User: How does a small protein cover a surface where oily side chains sit among polar groups that need hydrogen-bond partners? The target is cellular retinoic acid-binding protein 2 from Mytilus, and the binder is an 80-residue minibinder.

Target sequence: MALDEIKAQICGKWKLDRSENFDDFLKELGLNVVFRKMAESAKPVVEFTIEDNTIKMISKVSFFNQVINIKLDGEYQQSFEGTEMNCNSKWENNKLITEANPIDGKGKTQKFQRERVNDELVQTMWVGDVVCVRTFKPTD

Starting binder: NKELVKALKNRDPEVAVRIALAMVLMPLNSEKQFVSADNIKQAKKYFSTPKGKRKLDKAVKKFEKGDFDPEEFVKIMEEN

The predicted pose of the binder on its target:
Amino acid sequence: MALDEIKAQICGKWKLDRSENFDDFLKELGLNVVFRKMAESAKPVVEFTIEDNTIKMISKVSFFNQVINIKLDGEYQQSFEGTEMNCNSKWENNKLITEANPIDGKGKTQKFQRERVNDELVQTMWVGDVVCVRTFKPTD
Amino acid sequence: NKELVKALKNRDPEVAVRIALAMVLMPLNSEKQFVSADNIKQAKKYFSTPKGKRKLDKAVKKFEKGDFDPEEFVKIMEEN
């Protein structure tokens, strides 16, 4: 079943190894240069777990944890630090795919794809015409 | 940015949380990012510990003369 496959392929702890087009992605989201430089310097650890048919994505940098809840059973709402998004997620061809749309039309549609490739977690992110790839390696 | 240094000197946890969010890089839809109350609570708790206070003091000392270095700030926050 989808959750069993996600548990086998995606769940666990992953440390950021490398990024491609990250600055352009942040620019498209409207982050100023100071915040972009801070984001580019960070090496987060991301953990995926499954609880109550929900995929929890926990991102950690230093003391700070951010939790994103991902659901496969229809449209759901998610607050991304005060911004409300309508989200739809699916597991297809060994890829966990999420599309997030701003509820009130403020902001931009973002898309995420997560896939395990050769023991690396490959996260692809789209906003506007920008495609960004962040690749993570297994960690403790 | 002089406003960031001033906020750090005043131990403003909202600024610290916004910086930490940029470090985690979650999608944000505006330059005036709303920070959740839970994230502010986590930051206040951490920066009240001896370890958190040392990091904040180190950051203030590093940048008190006005030149904020984002990469160095991240290094300080990620220290053990």

Model: It has to match both chemistries. The target offers V34, F35 and M38 on a helix, and F63 and F64 where a loop meets a strand, along with polar S62 and E81. All structures and binding effects here are computed, with no experimental test. Each candidate is compared with the incumbent, the best design so far, and mutations always refer to the binder.

User: What does F68E do?

Model: Predicted binding is reduced. This loop phenylalanine rests against target V34 and M38, whereas the glutamate variant cannot be placed reliably. A charge probably suits that nonpolar patch poorly.

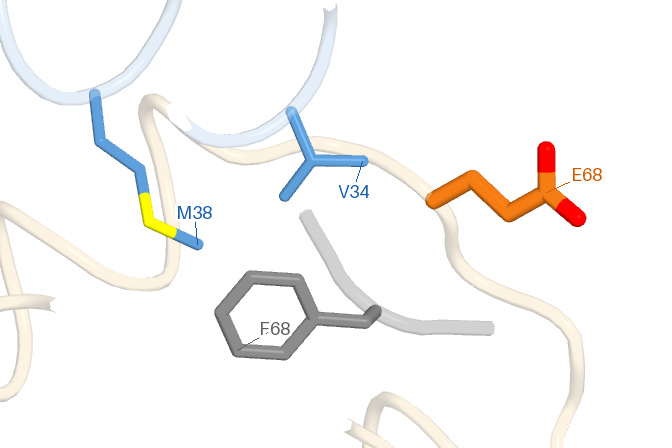
F68E beside target V34 and M38, with the old side chain gray, the new one orange and target residues blue. Each close-up shows one of several predicted models, with close polar atoms joined by dashes; the discussion ignores those that don't recur across predictions.

User: And A16L?

Model: Predicted binding is greatly improved, making this the incumbent. In helix 2, alanine has no consistent target contact, and leucine only grazes target F63. However, binder R18 and I19 now reach target F35, and binder M23 reaches target F63, so leucine may help by settling the helix.

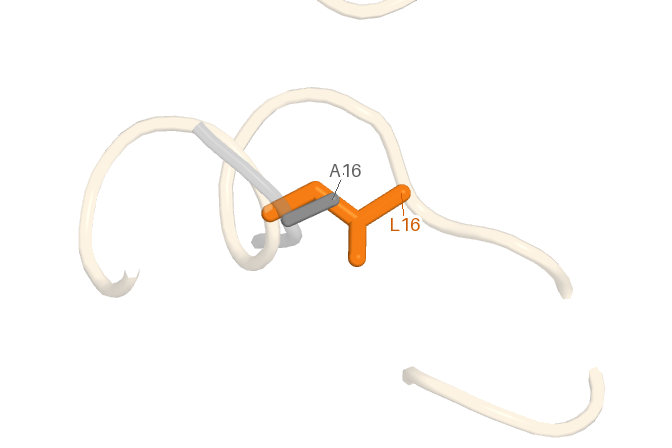
A16L, with no target residue close enough to draw.

User: What about R18A?

Model: It sharply reduces predicted binding. Both side chains meet target F35 from helix 2, but contacts with target E81 and S62 disappear elsewhere. Arginine's length or charge may support the wider interface.

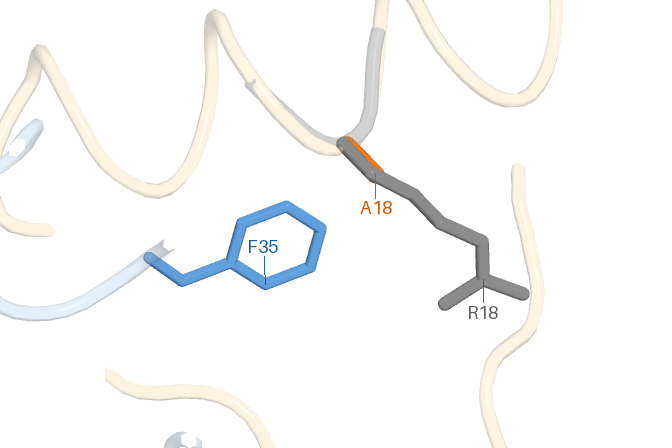
R18A beside target F35.

User: How does P27T/F34L/Q42M fare?

Model: Predicted binding is much reduced. Loop position 27 shifts from target F25 and L31 to F80 and F112, while position 34 stays peripheral. In helix 3, methionine cannot keep glutamine's hydrogen bond to the target N65 backbone. Losing that bond or proline's rigidity could be responsible.

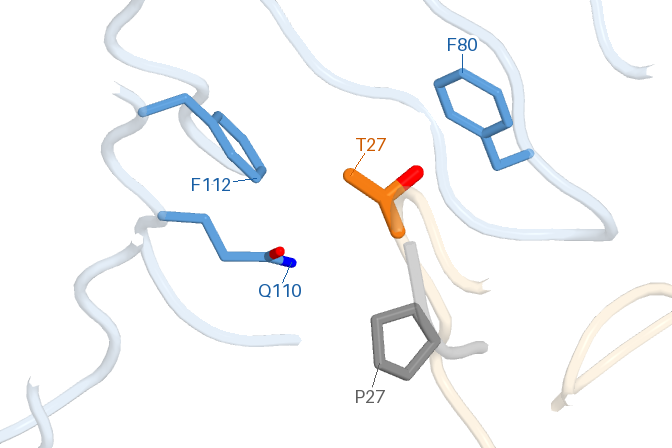
P27T with target F80, Q110 and F112, the old binder overlaid on the new pose.

User: What happens with M77I/E78F?

Model: There is a large reduction in predicted binding. In helix 5, binder M77 lies against target F63 and bonds through its backbone to target S62, which binder E78 also hydrogen-bonds. The new phenylalanine contacts both target residues, but the bonds vanish, suggesting that packing is a poor substitute here.

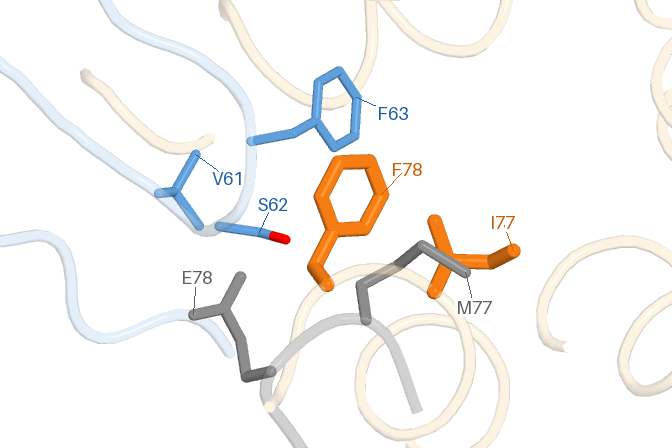
M77I/E78F with target V61, S62 and F63.

User: And F34G/A43I?

Model: Predicted binding is improved, and both mutations join the incumbent. Loop position 34 only skims the target before and after. In helix 3, isoleucine reaches target F63 and F64, where alanine has no lasting contact. Covering those rings is a plausible benefit, though neither mutation is isolated.

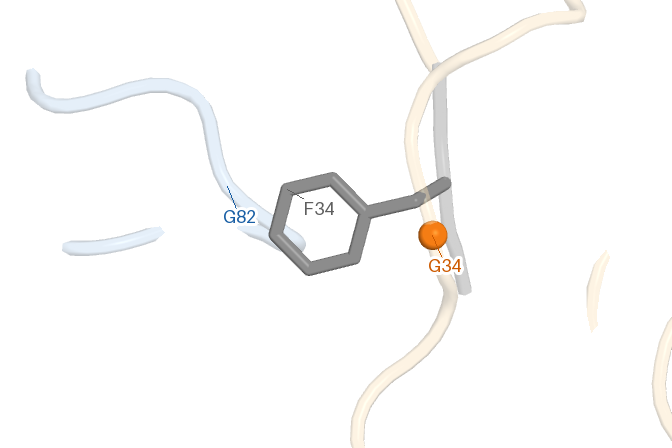
F34G beside target G82.

User: What does R18I do?

Model: It reduces predicted binding. Isoleucine still meets target F35, but hydrogen bonds to target E81 and T83 are lost elsewhere, even as others form. As with alanine, touching that ring seems insufficient to replace arginine.

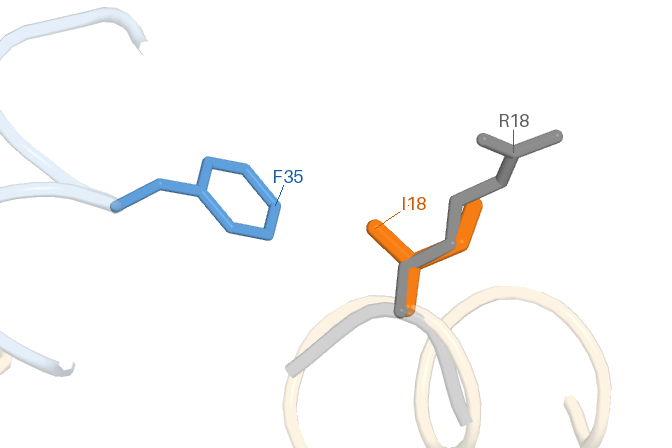
R18I beside target F35.

User: How about I19L/V24Q?

Model: Predicted binding is reduced by this helix 2 pair. Leucine retains isoleucine's contacts with target F35 and M38. Glutamine gains target Q66 and a hydrogen bond to the F64 backbone, but gives up valine's packing against target K60, V61 and F64, possibly a poor exchange.

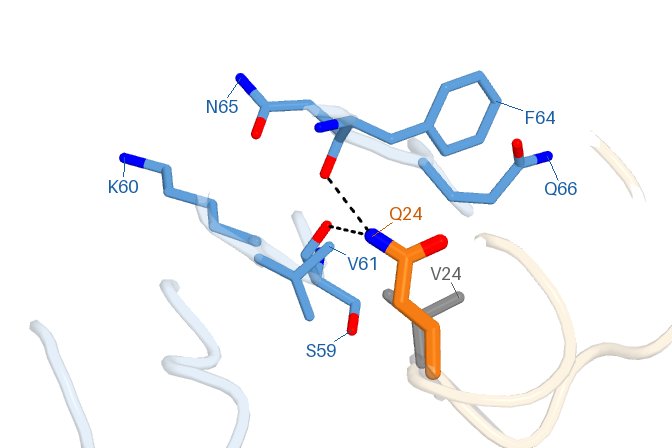
V24Q with target S59, K60, V61, F64, N65 and Q66.

User: And L28H/Y46M/F68M?

Model: Predicted binding is greatly reduced. The original binder residues cover separate patches: L28 meets target E81, Y46 meets target F63, and F68 meets target V34 and M38. The candidate has no trustworthy placement, so the cost of removing two aromatic rings cannot be separated from that of adding histidine.

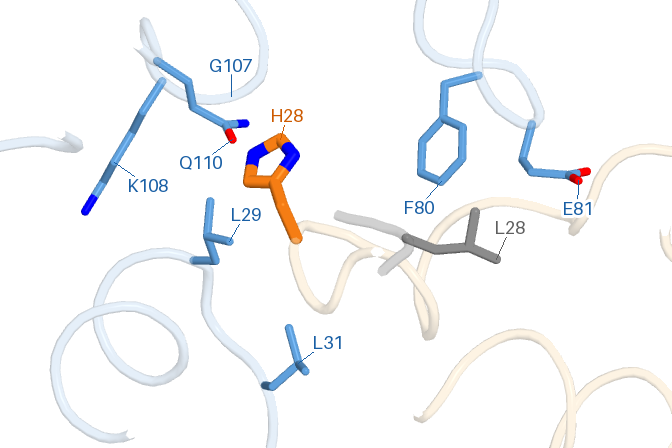
L28H overlaid on the earlier pose, with target residues including L29, L31, F80 and E81.

User: What comes of A20G/L21F/F73V?

Model: This candidate has reduced predicted binding. Glycine loosens alanine's contact with target F63 and F64 and may destabilize helix 2. Position 21 keeps target F64 but trades E81 for Q66, while position 73 in helix 5 still meets target M38. Any of the three could contribute.

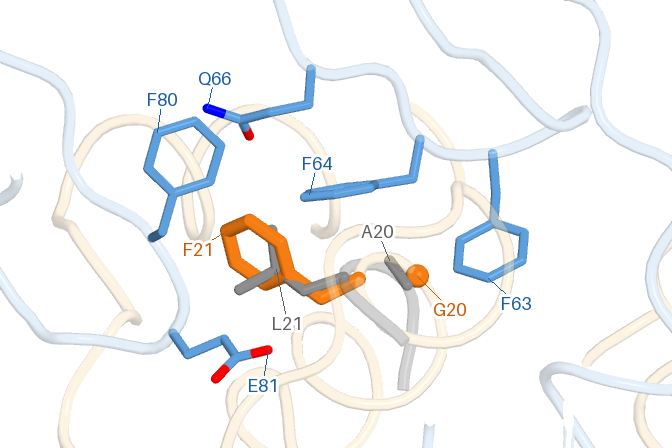
A20G/L21F with target F63, F64, Q66, F80 and E81.

User: What about N29A?

Model: Predicted binding is essentially unchanged, so the incumbent stays. The loop asparagine only brushes target T83 and G107, and alanine brushes F80 and T83. The amide appears to contribute little.

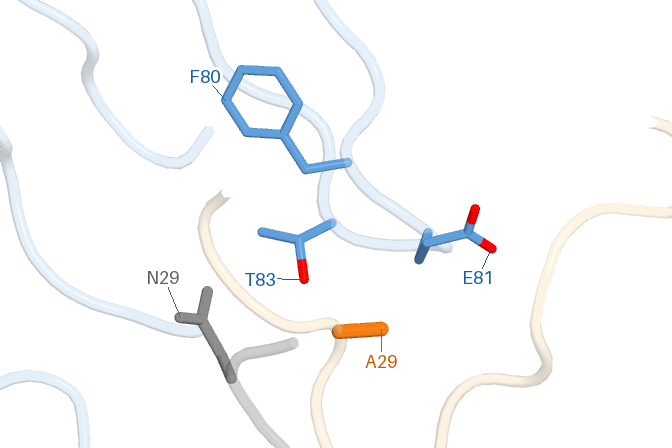
N29A with target F80, E81 and T83, the old binder overlaid on the new pose.

User: And N29V/F47E/E71Q?

Model: Together they reduce predicted binding. Position 29 remains marginal, and glutamine in helix 5 makes firmer contact with target S41. In helix 3, glutamate loses phenylalanine's contact with target F63, a likely cost, although it is not tested alone.

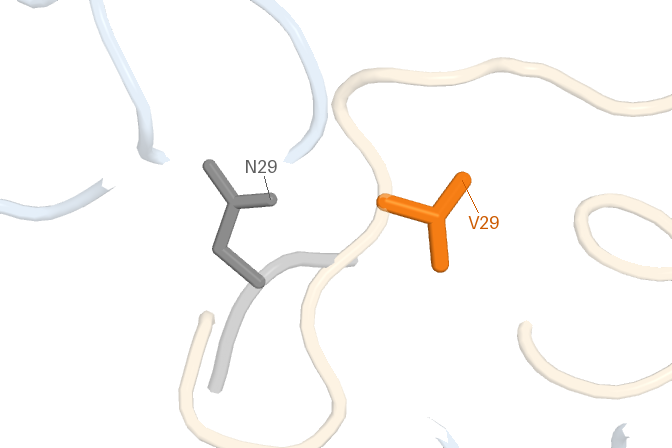
N29V, the old binder overlaid on the new pose, with no target residue near enough to draw.

User: How does L25G/N29A/E31A compare?

Model: It improves predicted binding, and all three loop mutations carry forward. Glycine gives up leucine's packing against target F22, M125 and R134, position 29 stays peripheral, and position 31 loses a faint contact with target N32. Meanwhile binder L21, P27 and L28 gain target Q66, L26 and F80, respectively. Smaller side chains may let the loop settle differently.

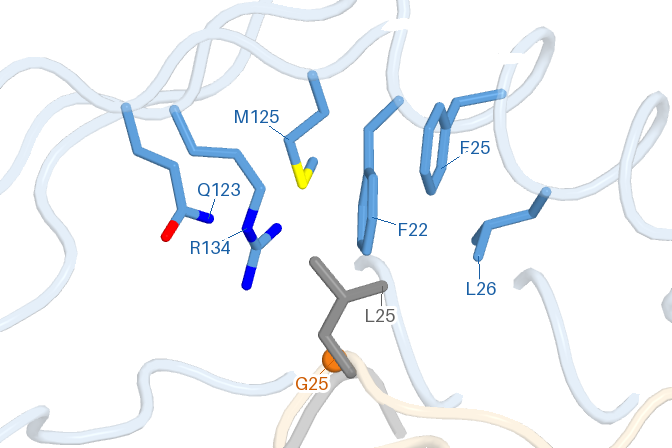
L25G with target F22, F25, L26, Q123, M125 and R134.

User: What does I19W/M26Y do?

Model: Predicted binding is reduced. Tryptophan meets the same target F35 and M38 as isoleucine. In the loop, tyrosine keeps target Q66 and I68 but exchanges F80 for M57 and S59. Hydrogen bonds to target Q66 and S62 disappear elsewhere, perhaps because the added bulk shifts the binder.

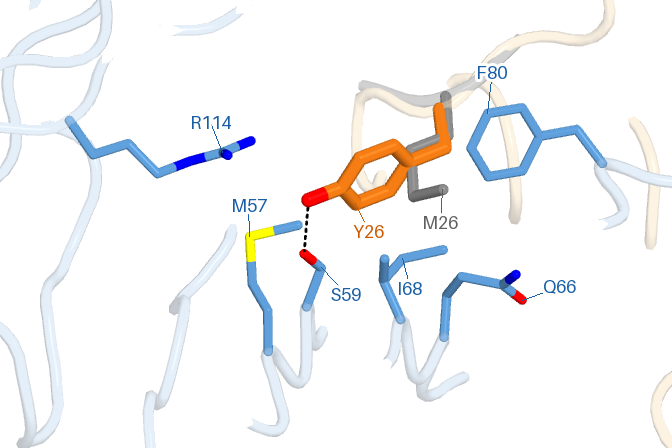
M26Y with target M57, S59, Q66, I68, F80 and R114.

User: And A20I/M77V?

Model: The pair strongly reduces predicted binding. Isoleucine keeps alanine's partners, target F63 and F64, but may crowd them. Valine loses both methionine's contact with target F63 and the backbone bond to S62. That echoes M77I, though neither mutation at 77 appears alone.

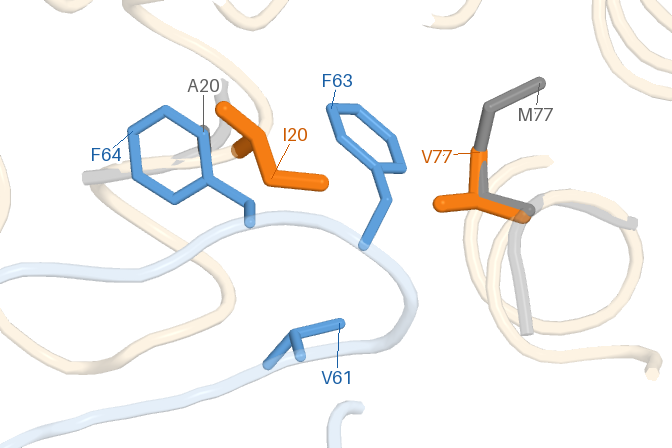
A20I/M77V with target V61, F63 and F64.

User: What about M23V/M26L?

Model: Predicted binding is about the same, and neither is kept. Valine in helix 2 retains target A42, V61 and F63 and adds M38. Leucine holds target Q66 and F80 while losing I68. Together, these aliphatic replacements seem to preserve enough packing.

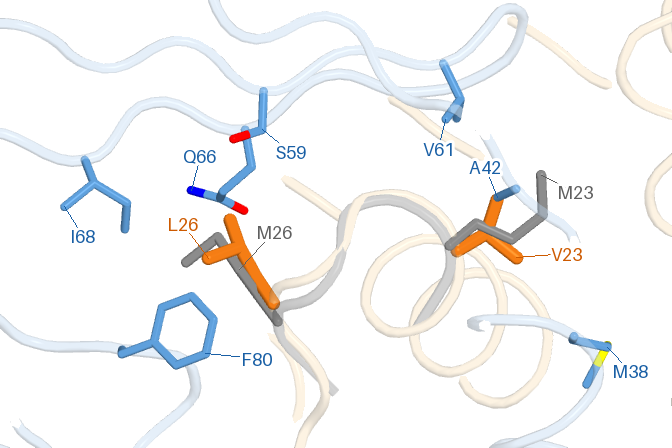
M23V/M26L with target residues including M38, A42, V61, Q66 and F80.

User: How does A20Q/V24F/M26G fare?

Model: Predicted binding is heavily reduced. Glutamine puts a larger, polar side chain against target F63 and F64. Phenylalanine extends valine's contacts to target F64, N65 and Q66, while glycine abandons methionine's contacts with target Q66, I68 and F80. Crowding and lost loop packing are both plausible causes.

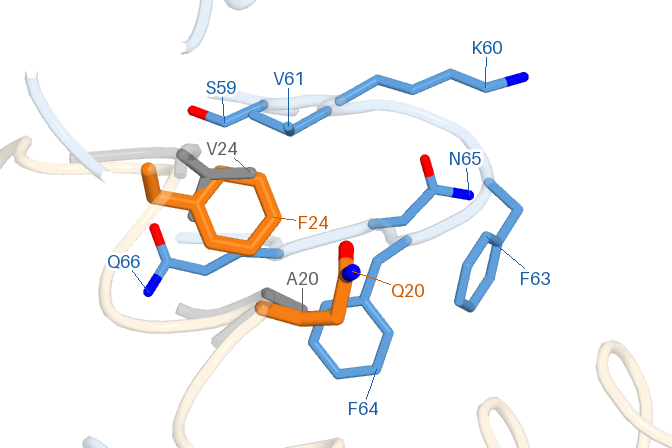
A20Q/V24F with target residues including V61, F63, F64 and Q66.

User: And I19A/L28G?

Model: Predicted binding is roughly unchanged, leaving the incumbent in place. Alanine still meets target F35 and M38, while glycine loses leucine's packing against target F80 and E81. Binder L4 and V15 gain contact with target F35, which may compensate.

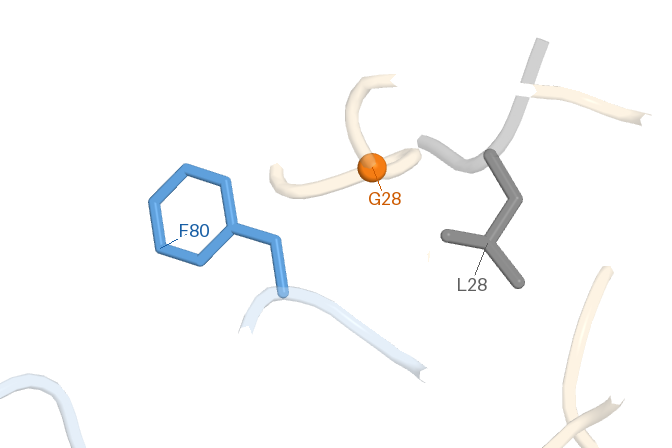
L28G with target F80, the old binder overlaid on the new pose.

User: What does V74L do?

Model: It greatly reduces predicted binding. Valine in helix 5 nestles against target M38, S41 and A42, whereas leucine keeps only S41. Binder K55 and E78 also each lose a hydrogen bond to target S62. The longer side chain probably fits poorly and displaces the helix.

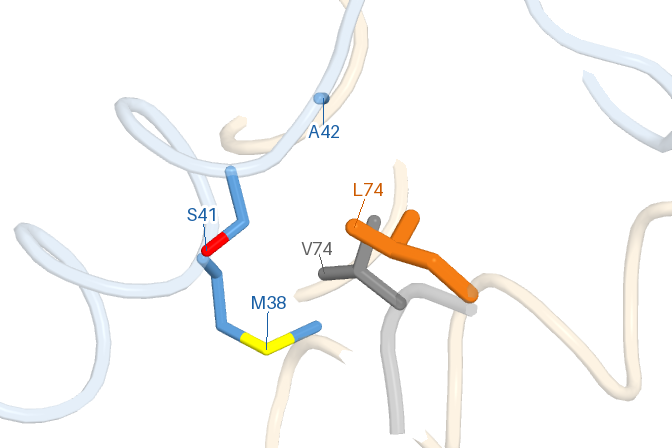
V74L with target M38, S41 and A42.

User: Which design comes out best?

Model: The incumbent carrying A16L/L25G/N29A/E31A/F34G/A43I, whose predicted binding is greatly improved over the start and whose interface is modelled with confidence.

Final binder: NKELVKALKNRDPEVLVRIALAMVGMPLASAKQGVSADNIKQIKKYFSTPKGKRKLDKAVKKFEKGDFDPEEFVKIMEEN

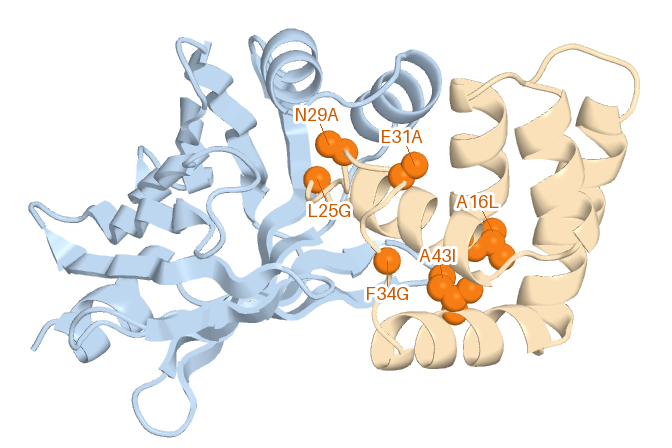
The final complex, with the target pale blue, the binder pale orange and side chains that differ from the start as orange spheres.

User: What does this target want from a binder?

Model: The predictions favor nonpolar cover over two patches. Binder A20, L21, M23, I43, Y46, F47 and M77 surround target F63 and F64, while binder R18, I19, F68, P70, F73 and V74 cover the target helix bearing V34, F35 and M38. Hydrogen bonds complete the interface, from binder K55, E78 and the M77 backbone to target S62, from binder N39 and the S36 backbone to target E81, and from binder Q42 to the target N65 backbone.

Single mutations give the clearest preferences in the binder: leucine over alanine at 16, arginine over alanine or isoleucine at 18, phenylalanine over glutamate at 68, and valine over leucine at 74. Combined mutations suggest, less firmly, alanine at 20, valine at 24, proline at 27, isoleucine at 43, a medium-sized nonpolar residue at 26, and small loop residues at 25, 31 and 34. The predictions disfavor acidic side chains against the oily patches, extra bulk at binder positions 20, 24 and 74, and replacements that sacrifice the hydrogen bonds to target S62.